# Mutating a minibinder against a putative pre-16S rRNA nuclease

The target is a putative pre-16S rRNA nuclease from Clostridia.

Target sequence: MVILSVDYGDVRTGIAVCDKNELLASPIGTINQPDVEKLCDEIIKICNEYKAEMICLGLPKNMDGSEGFRAEHVKEFAEILREKSGLPLEFVDERLTTVAAHRALNETNTRGKKRKNIVDTVSAVMILENFLTIRKNQK

Starting binder sequence: SDEIIRLLMKGMRASKEEDLLRLKREFERVVAEEEDVDAETRVMYRMFEEILRLKLKRVREAQQ

Backbone model:
Amino acid sequence: MVILSVDYGDVRTGIAVCDKNELLASPIGTINQPDVEKLCDEIIKICNEYKAEMICLGLPKNMDGSEGFRAEHVKEFAEILREKSGLPLEFVDERLTTVAAHRALNETNTRGKKRKNIVDTVSAVMILENFLTIRKNQK
Amino acid sequence: SDEIIRLLMKGMRASKEEDLLRLKREFERVVAEEEDVDAETRVMYRMFEEILRLKLKRVREAQQ
């Protein structure tokens, strides 16, 4: 299945995609778009280009498994994206991963734009790699 | 630098075991030589190392 991963952020959103055989995740890039509706339109354009059949998003849960303000924000975005894309959408738990550390540092917004775009792209690939591992372990 | 960025993108796009192993070693060498690395860059490097590890695992399992 061709799967698109989304590392959603208020300003920058990282995107990655896998092959139909789910062997390897590849980076697409980072979208700099704070408007949720326009962001969804850009993601849908990428989904159409790569013929994505599913979307996965990172979900930043608290370490005890509870969901805080950030997780609810991601879920709100996910509902808009699911409705507009018409694609199935799954969450990837970010606990115990370096993606959670990335999200904490990103909220300080202390880095140069070029490096932030690369970090967000790497994060999107990491989310997808984790999701592919989970799917493969479904036996 | 631009060299590190190219290495990261190469590694994320690599699909063959020998390429992944070579890029992993090259990345480890470059990181070991860097001074004064900030926290966000360290997190990105850790993510990249884990990406390579997961890719290697998946490629090796597909060959079995």

All structures and binding effects here are computed estimates that await experimental confirmation.

1. Ala14Phe and Ala39Arg change a binder loop residue that grazes target Leu24 and a helix 3 residue resting on target Leu105. Against the parent sequence, here the starting design, the variant is predicted to bind more weakly. Neither larger side chain finds a new partner, and binder Ser15 leaves target Leu24, so the added bulk seems unproductive.

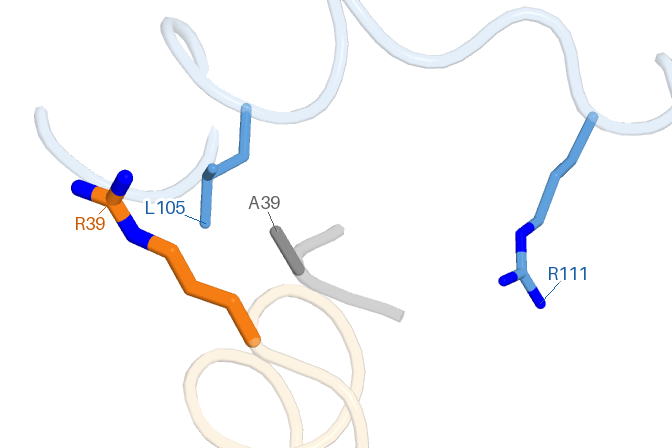
Ala39Arg beside target Leu105 and Arg111, with the old side chain gray, the new one orange and target residues blue. These views use one predicted model apiece and draw its polar contacts as dashes; the description keeps to bonds found in a majority of the models.

2. Ser15Phe replaces a loop residue on target Leu24, and Ile51Val shortens a helix 3 side chain touching target Val122, Val125 and Met126. The pair likely leaves modelled binding about the same, and the parent sequence stays. Phe15 keeps the serine's partner, while Val51 retains only target Met126, suggesting that a smaller aliphatic group is tolerated there.

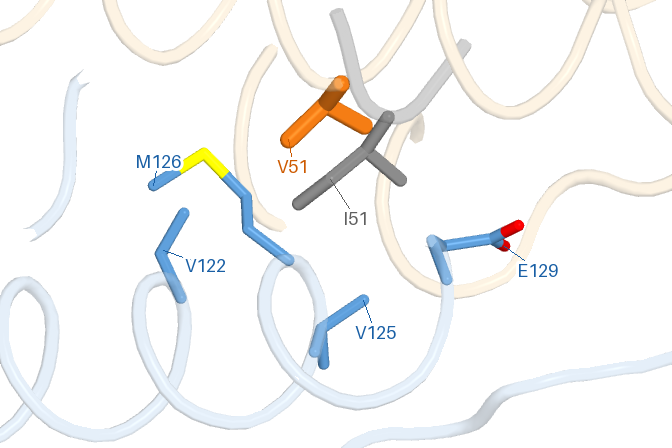
Ile51Val near target Val122, Val125 and Met126.

3. Met12Tyr alters a helix 1 residue lying against target Pro27, Val122 and Val125, while Val43Glu alters a helix 3 residue against target Ala101, His102 and Leu105. With these mutations, the predicted complex weakens greatly. No reliable pose emerges. Either a rigid ring replacing flexible methionine or a charge on a largely nonpolar surface could be responsible.

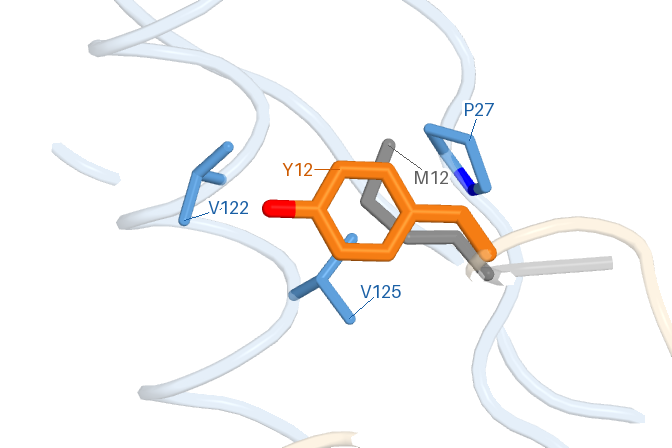
Met12Tyr with target Pro27, Val122 and Val125.

4. Ser1Glu and Ala14Met change loop residues that skim target Arg115 and Leu24, respectively. Glu40Leu removes a helix 3 acid that touches target Leu105 and pairs with target Arg111 and Lys116. The model suggests lower affinity than before. Leu40 meets target Leu105, Arg115 and Val119, and binder Glu1 and Asp38 pair with that arginine, but these gains apparently cannot replace the original salt bridges.

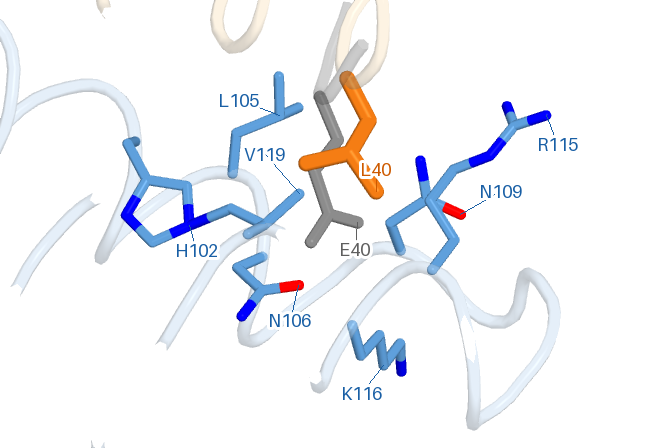
Glu40Leu among target Leu105, Arg115, Lys116 and Val119.

5. Asp2Asn changes a loop residue with no steady partner, Ile5Lys replaces helix 1's contact with target Ile118, and Glu40Asp shortens the acid reaching target Arg111 and Lys116. Compared with the parent sequence, they produce much looser predicted binding. The binder's placement becomes uncertain, perhaps because lysine suits the nonpolar contact poorly or aspartate lacks reach.

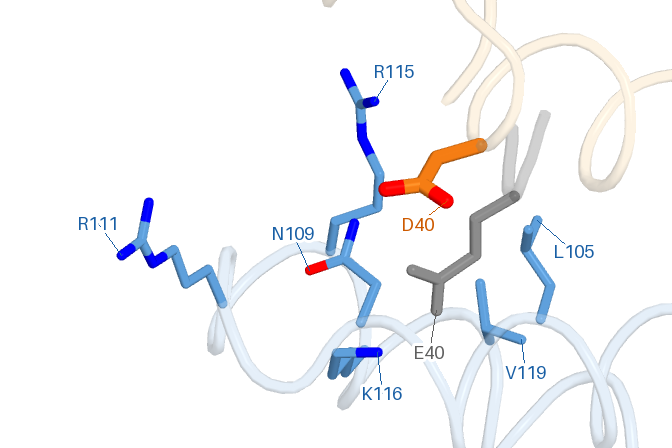
Glu40Asp near target Leu105, Arg111 and Lys116.

6. Tyr45Glu and Ile51Glu put acids in helix 3, where Tyr45 has no lasting target contact and Ile51 meets target Val122, Val125 and Met126. Per the model, they probably lower affinity sharply. No dependable pose remains. Burying a carboxylate against nonpolar residues is a plausible cost, though losing the tyrosine might also disturb the binder's fold.

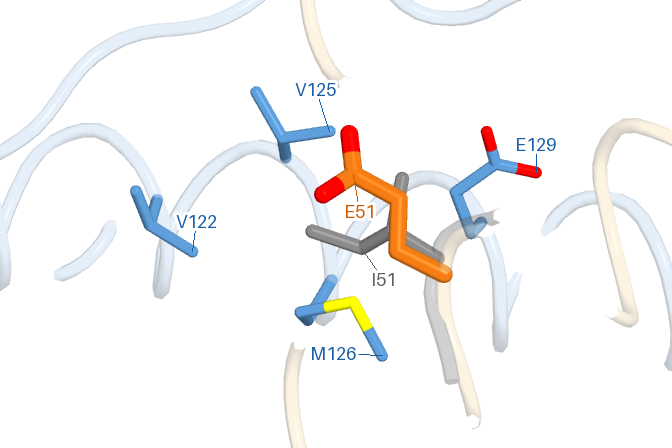
Ile51Glu with target Val122, Val125, Met126 and Glu129.

7. Asp38Glu lengthens a loop acid paired with target Arg111. Val43Ser replaces the contact with target Ala101, His102 and Leu105, and Met44Phe the one with target Val119 and Val122. Versus the parent sequence, the variant is expected to bind more weakly. The salt bridge survives, but Ser43 makes only glancing contact and Phe44 loses target Val122, pointing to poorer hydrophobic packing.

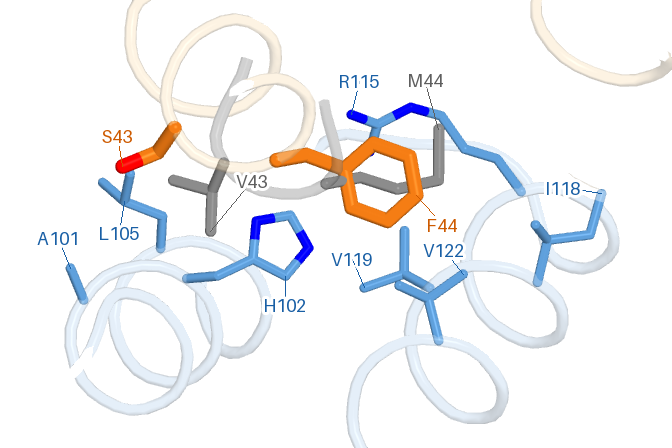
Val43Ser and Met44Phe near target His102, Leu105, Val119 and Val122.

8. Asp2Glu extends the unpartnered loop acid, and Arg13Glu reverses a helix 1 charge next to target Pro27. These mutations likely make a looser binder in the model. Glu13 still touches the proline, Glu2 gains a salt bridge to target Arg115, and binder Arg58 and Val59 replace Ser15 on target Leu24. The contacts do not explain the decline.

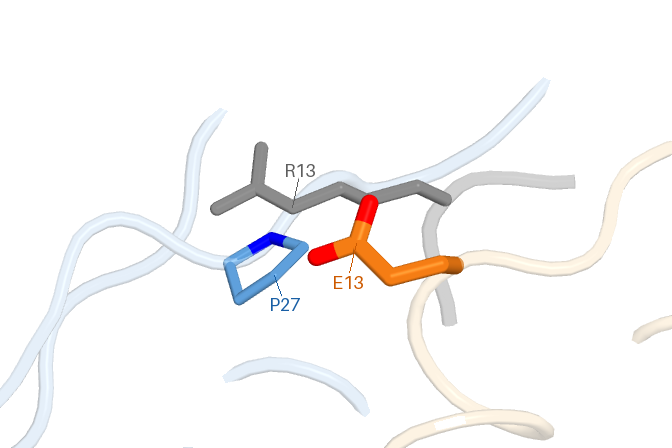
Arg13Glu beside target Pro27.

9. Arg46Met and Glu50Ala remove helix 3 charges, the first brushing target Thr98 and Ala101, the second lying on target Met126. Owing to the pair, the computed complex weakens. Met46 settles onto the threonine, but Ala50 hardly reaches its partner, and binder Lys55 loses its hydrogen bond to the target's Ala25 backbone. Those losses may outweigh the gain.

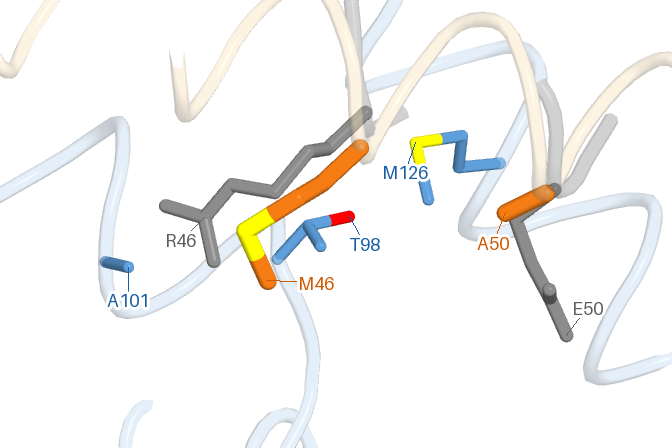
Glu50Ala and Arg46Met with target Thr98, Ala101 and Met126.

10. Arg22Pro in helix 2 and Val37Asp in a loop change binder residues that have no consistent target contact. The model suggests that they leave affinity lower. Neither new residue engages the target, so the cost may lie in folding: proline lacks the backbone amide hydrogen that helices use for hydrogen bonding.

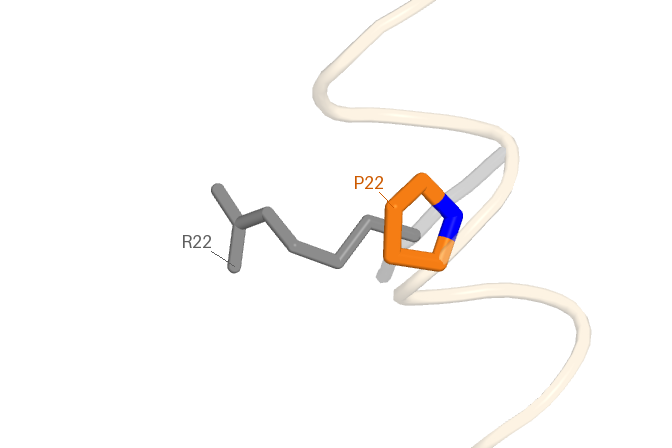
Arg22Pro, with no target residue near enough to show.

11. Leu8Ala trims a helix 1 residue just reaching target Ile118, and Arg13Trp places a ring at the contact with target Pro27. Together they produce looser predicted binding than the parent sequence. Trp13 covers target Ser26 and Pro27, while Ala8 has no steady partner and binder Ser15 leaves target Leu24. The leucine may support packing that the ring cannot restore.

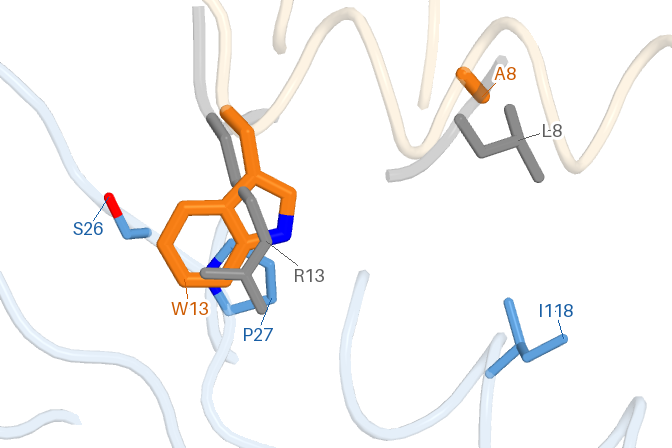
Arg13Trp and Leu8Ala near target Ser26, Pro27 and Ile118.

12. Met47Phe, Phe48Ile and Leu54Phe all lie in helix 3. Met47 nestles among target Thr98, Val99, His102, Val122, Ser123 and Met126, Phe48 grazes target Val122, and Leu54 touches target Glu129. Per the model, affinity probably falls. The pose is too uncertain to assign contacts, but a rigid ring may fit badly where methionine can bend.

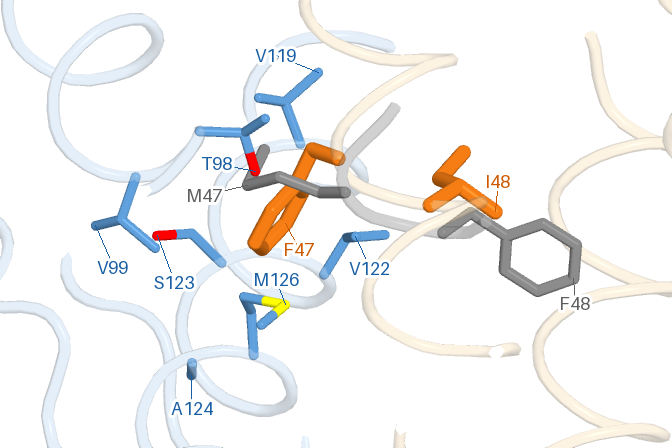
Met47Phe and Phe48Ile, laid onto the parent sequence's pose, near target Thr98, Val122 and Met126.

13. Met9Glu replaces a helix 1 contact with target Pro27, and Glu40Gln neutralizes the partner of target Arg111 and Lys116. Arg58Phe removes a helix 3 residue that bonds to the target's Leu23 backbone, touches its Leu132 and pairs with its Glu129. This variant is predicted to bind far more weakly than the parent sequence. It has no trustworthy pose, plausibly because charged links vanish at both ends of helix 3.

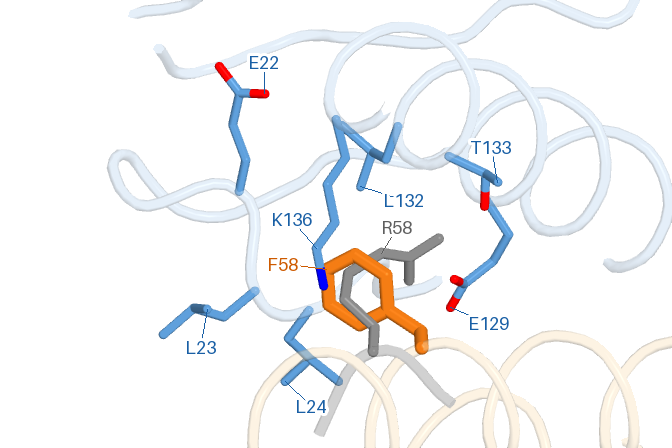
Arg58Phe among target Leu23, Glu129 and Leu132.

14. Arg46Met returns alongside Leu54Ser and Lys55Arg. Arg46 skims target Thr98 and Ala101, Leu54 rests on target Glu129, and Lys55 pairs with that acid, touches target Leu24 and bonds to the target's Ala25 backbone. The mutations likely make a much tighter binder in the model, and this variant becomes the parent sequence. Met46 lies against target Thr98, Ser54 hydrogen-bonds to target Glu129, and Arg55 keeps the lysine's polar links. Binder Arg58 loses its salt bridge but joins Val59 on target Leu24, and binder Asp2 pairs with target Arg115. A better polar match around the target's acid may explain the gain, though no mutation is tested alone.

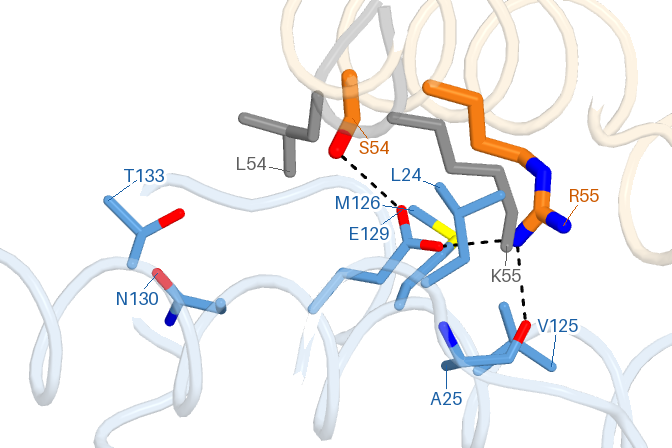
Lys55Arg and Leu54Ser with target Leu24, Ala25 and Glu129.

15. Asp2Tyr replaces the acid now paired with target Arg115, and Ile51Phe enlarges the residue on target Val122 and Met126. With both mutations, the modelled complex weakens greatly. Tyr2 has no stable partner, and Phe51 only brushes target Val125 and Glu129. The lost salt bridge and a poorly fitting ring could both contribute.

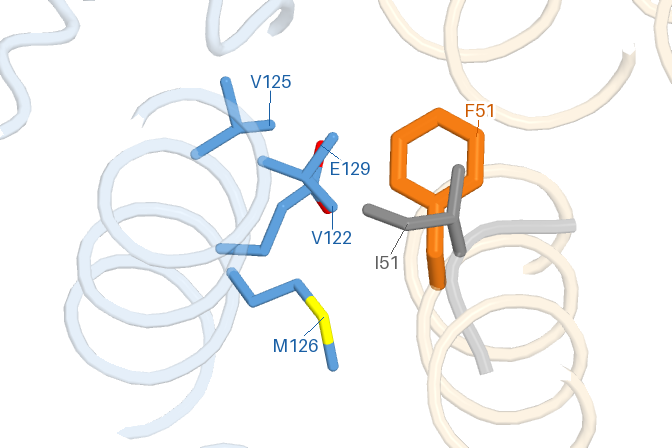
Ile51Phe near target Val122, Val125, Met126 and Glu129.

16. Met9Glu changes a residue now lying on target Ile118, and Ile51Leu moves the branch point of the side chain on target Val122 and Met126. The model suggests higher affinity than before, and both mutations enter the parent sequence. Glu9 keeps its neighbor, binder Met12 also reaches target Ile118, and binder Thr41 regains a hydrogen bond to target Arg115. Leu51 makes only light contact, so the benefit may come from how the helices settle. Glu9 is evidently tolerable in this setting, despite its presence in variant 13.

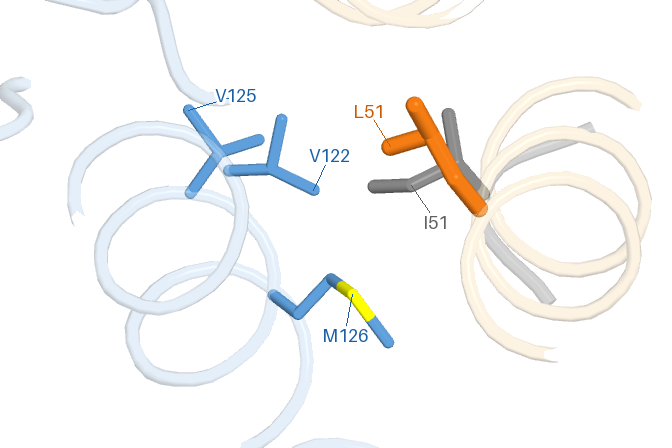
Ile51Leu beside target Val122, Val125 and Met126.

17. Thr41Asp changes the hydrogen-bond partner of target Arg115, Met47Leu the residue against target Thr98, His102, Val119 and Val122, and Arg55Tyr the link to target Leu24, Ala25 and Glu129. Compared with the parent sequence, they produce much looser computed binding. Asp41 gains salt bridges to target Arg111 and Arg115, but Leu47 keeps only the threonine, and Tyr55 retains the backbone bond without the salt bridge. The new charge pairs apparently cannot offset these losses.

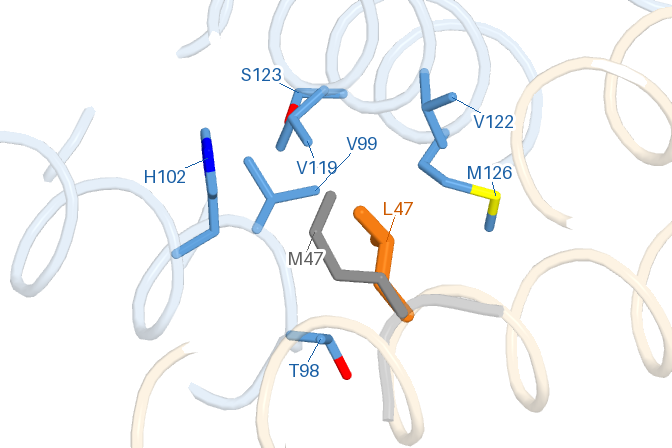
Met47Leu among target Thr98, His102, Val119 and Val122.

18. Met47Thr and Arg55Leu revisit the same central packing residue and the same partner of target Glu129. Glu50Leu removes an acid that now touches target Thr97 and Met126 and hydrogen-bonds to the side chain and backbone of target Thr98. Per the model, affinity probably drops steeply. No convincing pose results. Leucine side chains cannot supply those polar bonds, and threonine may be too short to stand in for methionine.

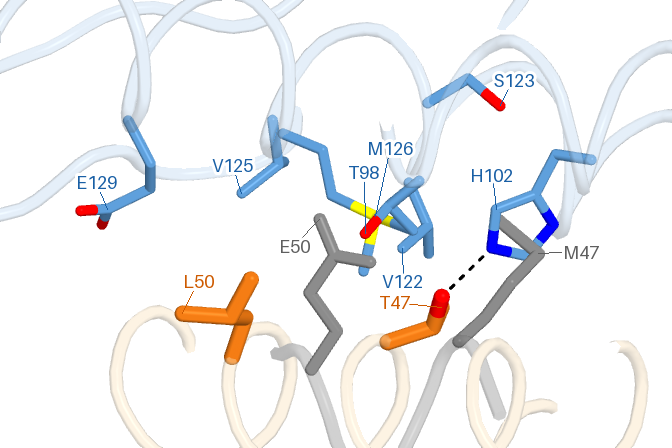
Met47Thr and Glu50Leu near target Thr98, His102, Val122 and Met126.

19. Met12Glu puts a charge against target Pro27, Ile118, Thr121, Val122 and Val125. Asp38Tyr replaces a partner of target Arg111, and Glu50Lys reverses the charge bonded to target Thr98. Against the parent sequence, the variant is predicted to bind far more weakly. Glu12 hydrogen-bonds to target Thr121 and the Val122 backbone, but Tyr38 loses the salt bridge and Lys50 keeps only target Met126. The new bonds probably cannot repay these losses and the cost of stripping water from Glu12.

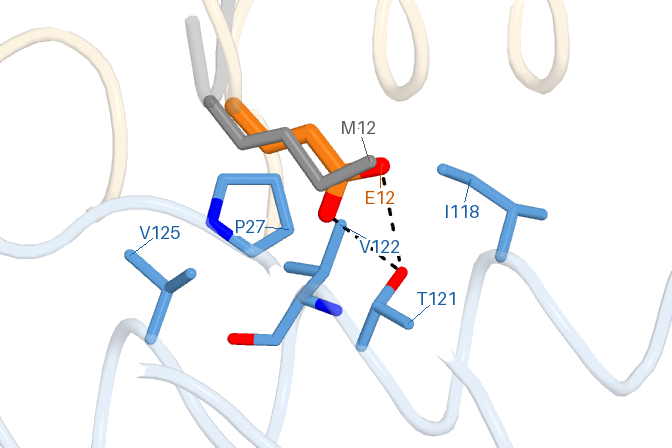
Met12Glu with target Pro27, Ile118, Thr121, Val122 and Val125.

Variant 16 is the best design overall, carrying Met9Glu, Arg46Met, Ile51Leu, Leu54Ser and Lys55Arg. Its interface is confidently modelled, and its predicted binding is far stronger than that of the starting design.

Final binder sequence: SDEIIRLLEKGMRASKEEDLLRLKREFERVVAEEEDVDAETRVMYMMFEELLRSRLKRVREAQQ

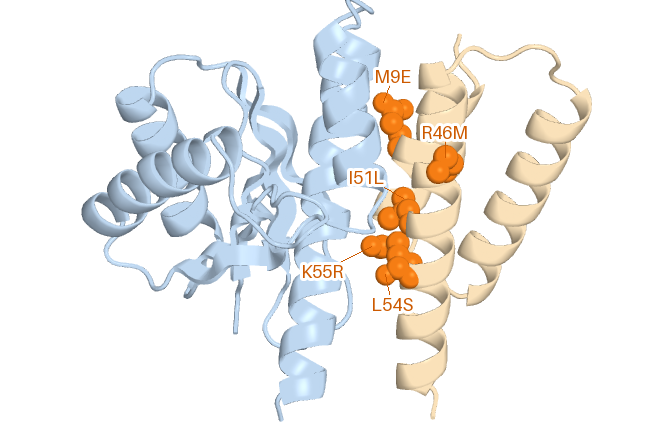
The final complex, with the target pale blue, the binder pale orange and side chains that differ from the start as orange spheres.

The predictions favor a binder that covers the target's nonpolar surface with aliphatic and flexible side chains. Binder Met12 and Met47 make broad contacts around target Val122, supported by Ile5 and Leu8 in helix 1 and Val43, Met44 and Met46 in helix 3. Binder position 51 appears to suit a modest aliphatic residue, with leucine in the best design.

Around this center, the predictions favor matched polar groups: binder Asp38 and Glu40 facing target Arg111, Thr41 facing target Arg115, Glu50 facing target Thr98, and Ser54 and Arg55 facing target Glu129. Binder Arg55 and Arg58 also hydrogen-bond to the backbone of the target loop from Glu22 to Ala25.

They disfavor aromatic rings at binder positions 12, 47 and 51, acids at 12, 43 and 51, shorter side chains at 47, proline in helix 2, and giving up the charges at 40, 50, 55 and 58. Because every variant combines mutations, each preference remains an inference.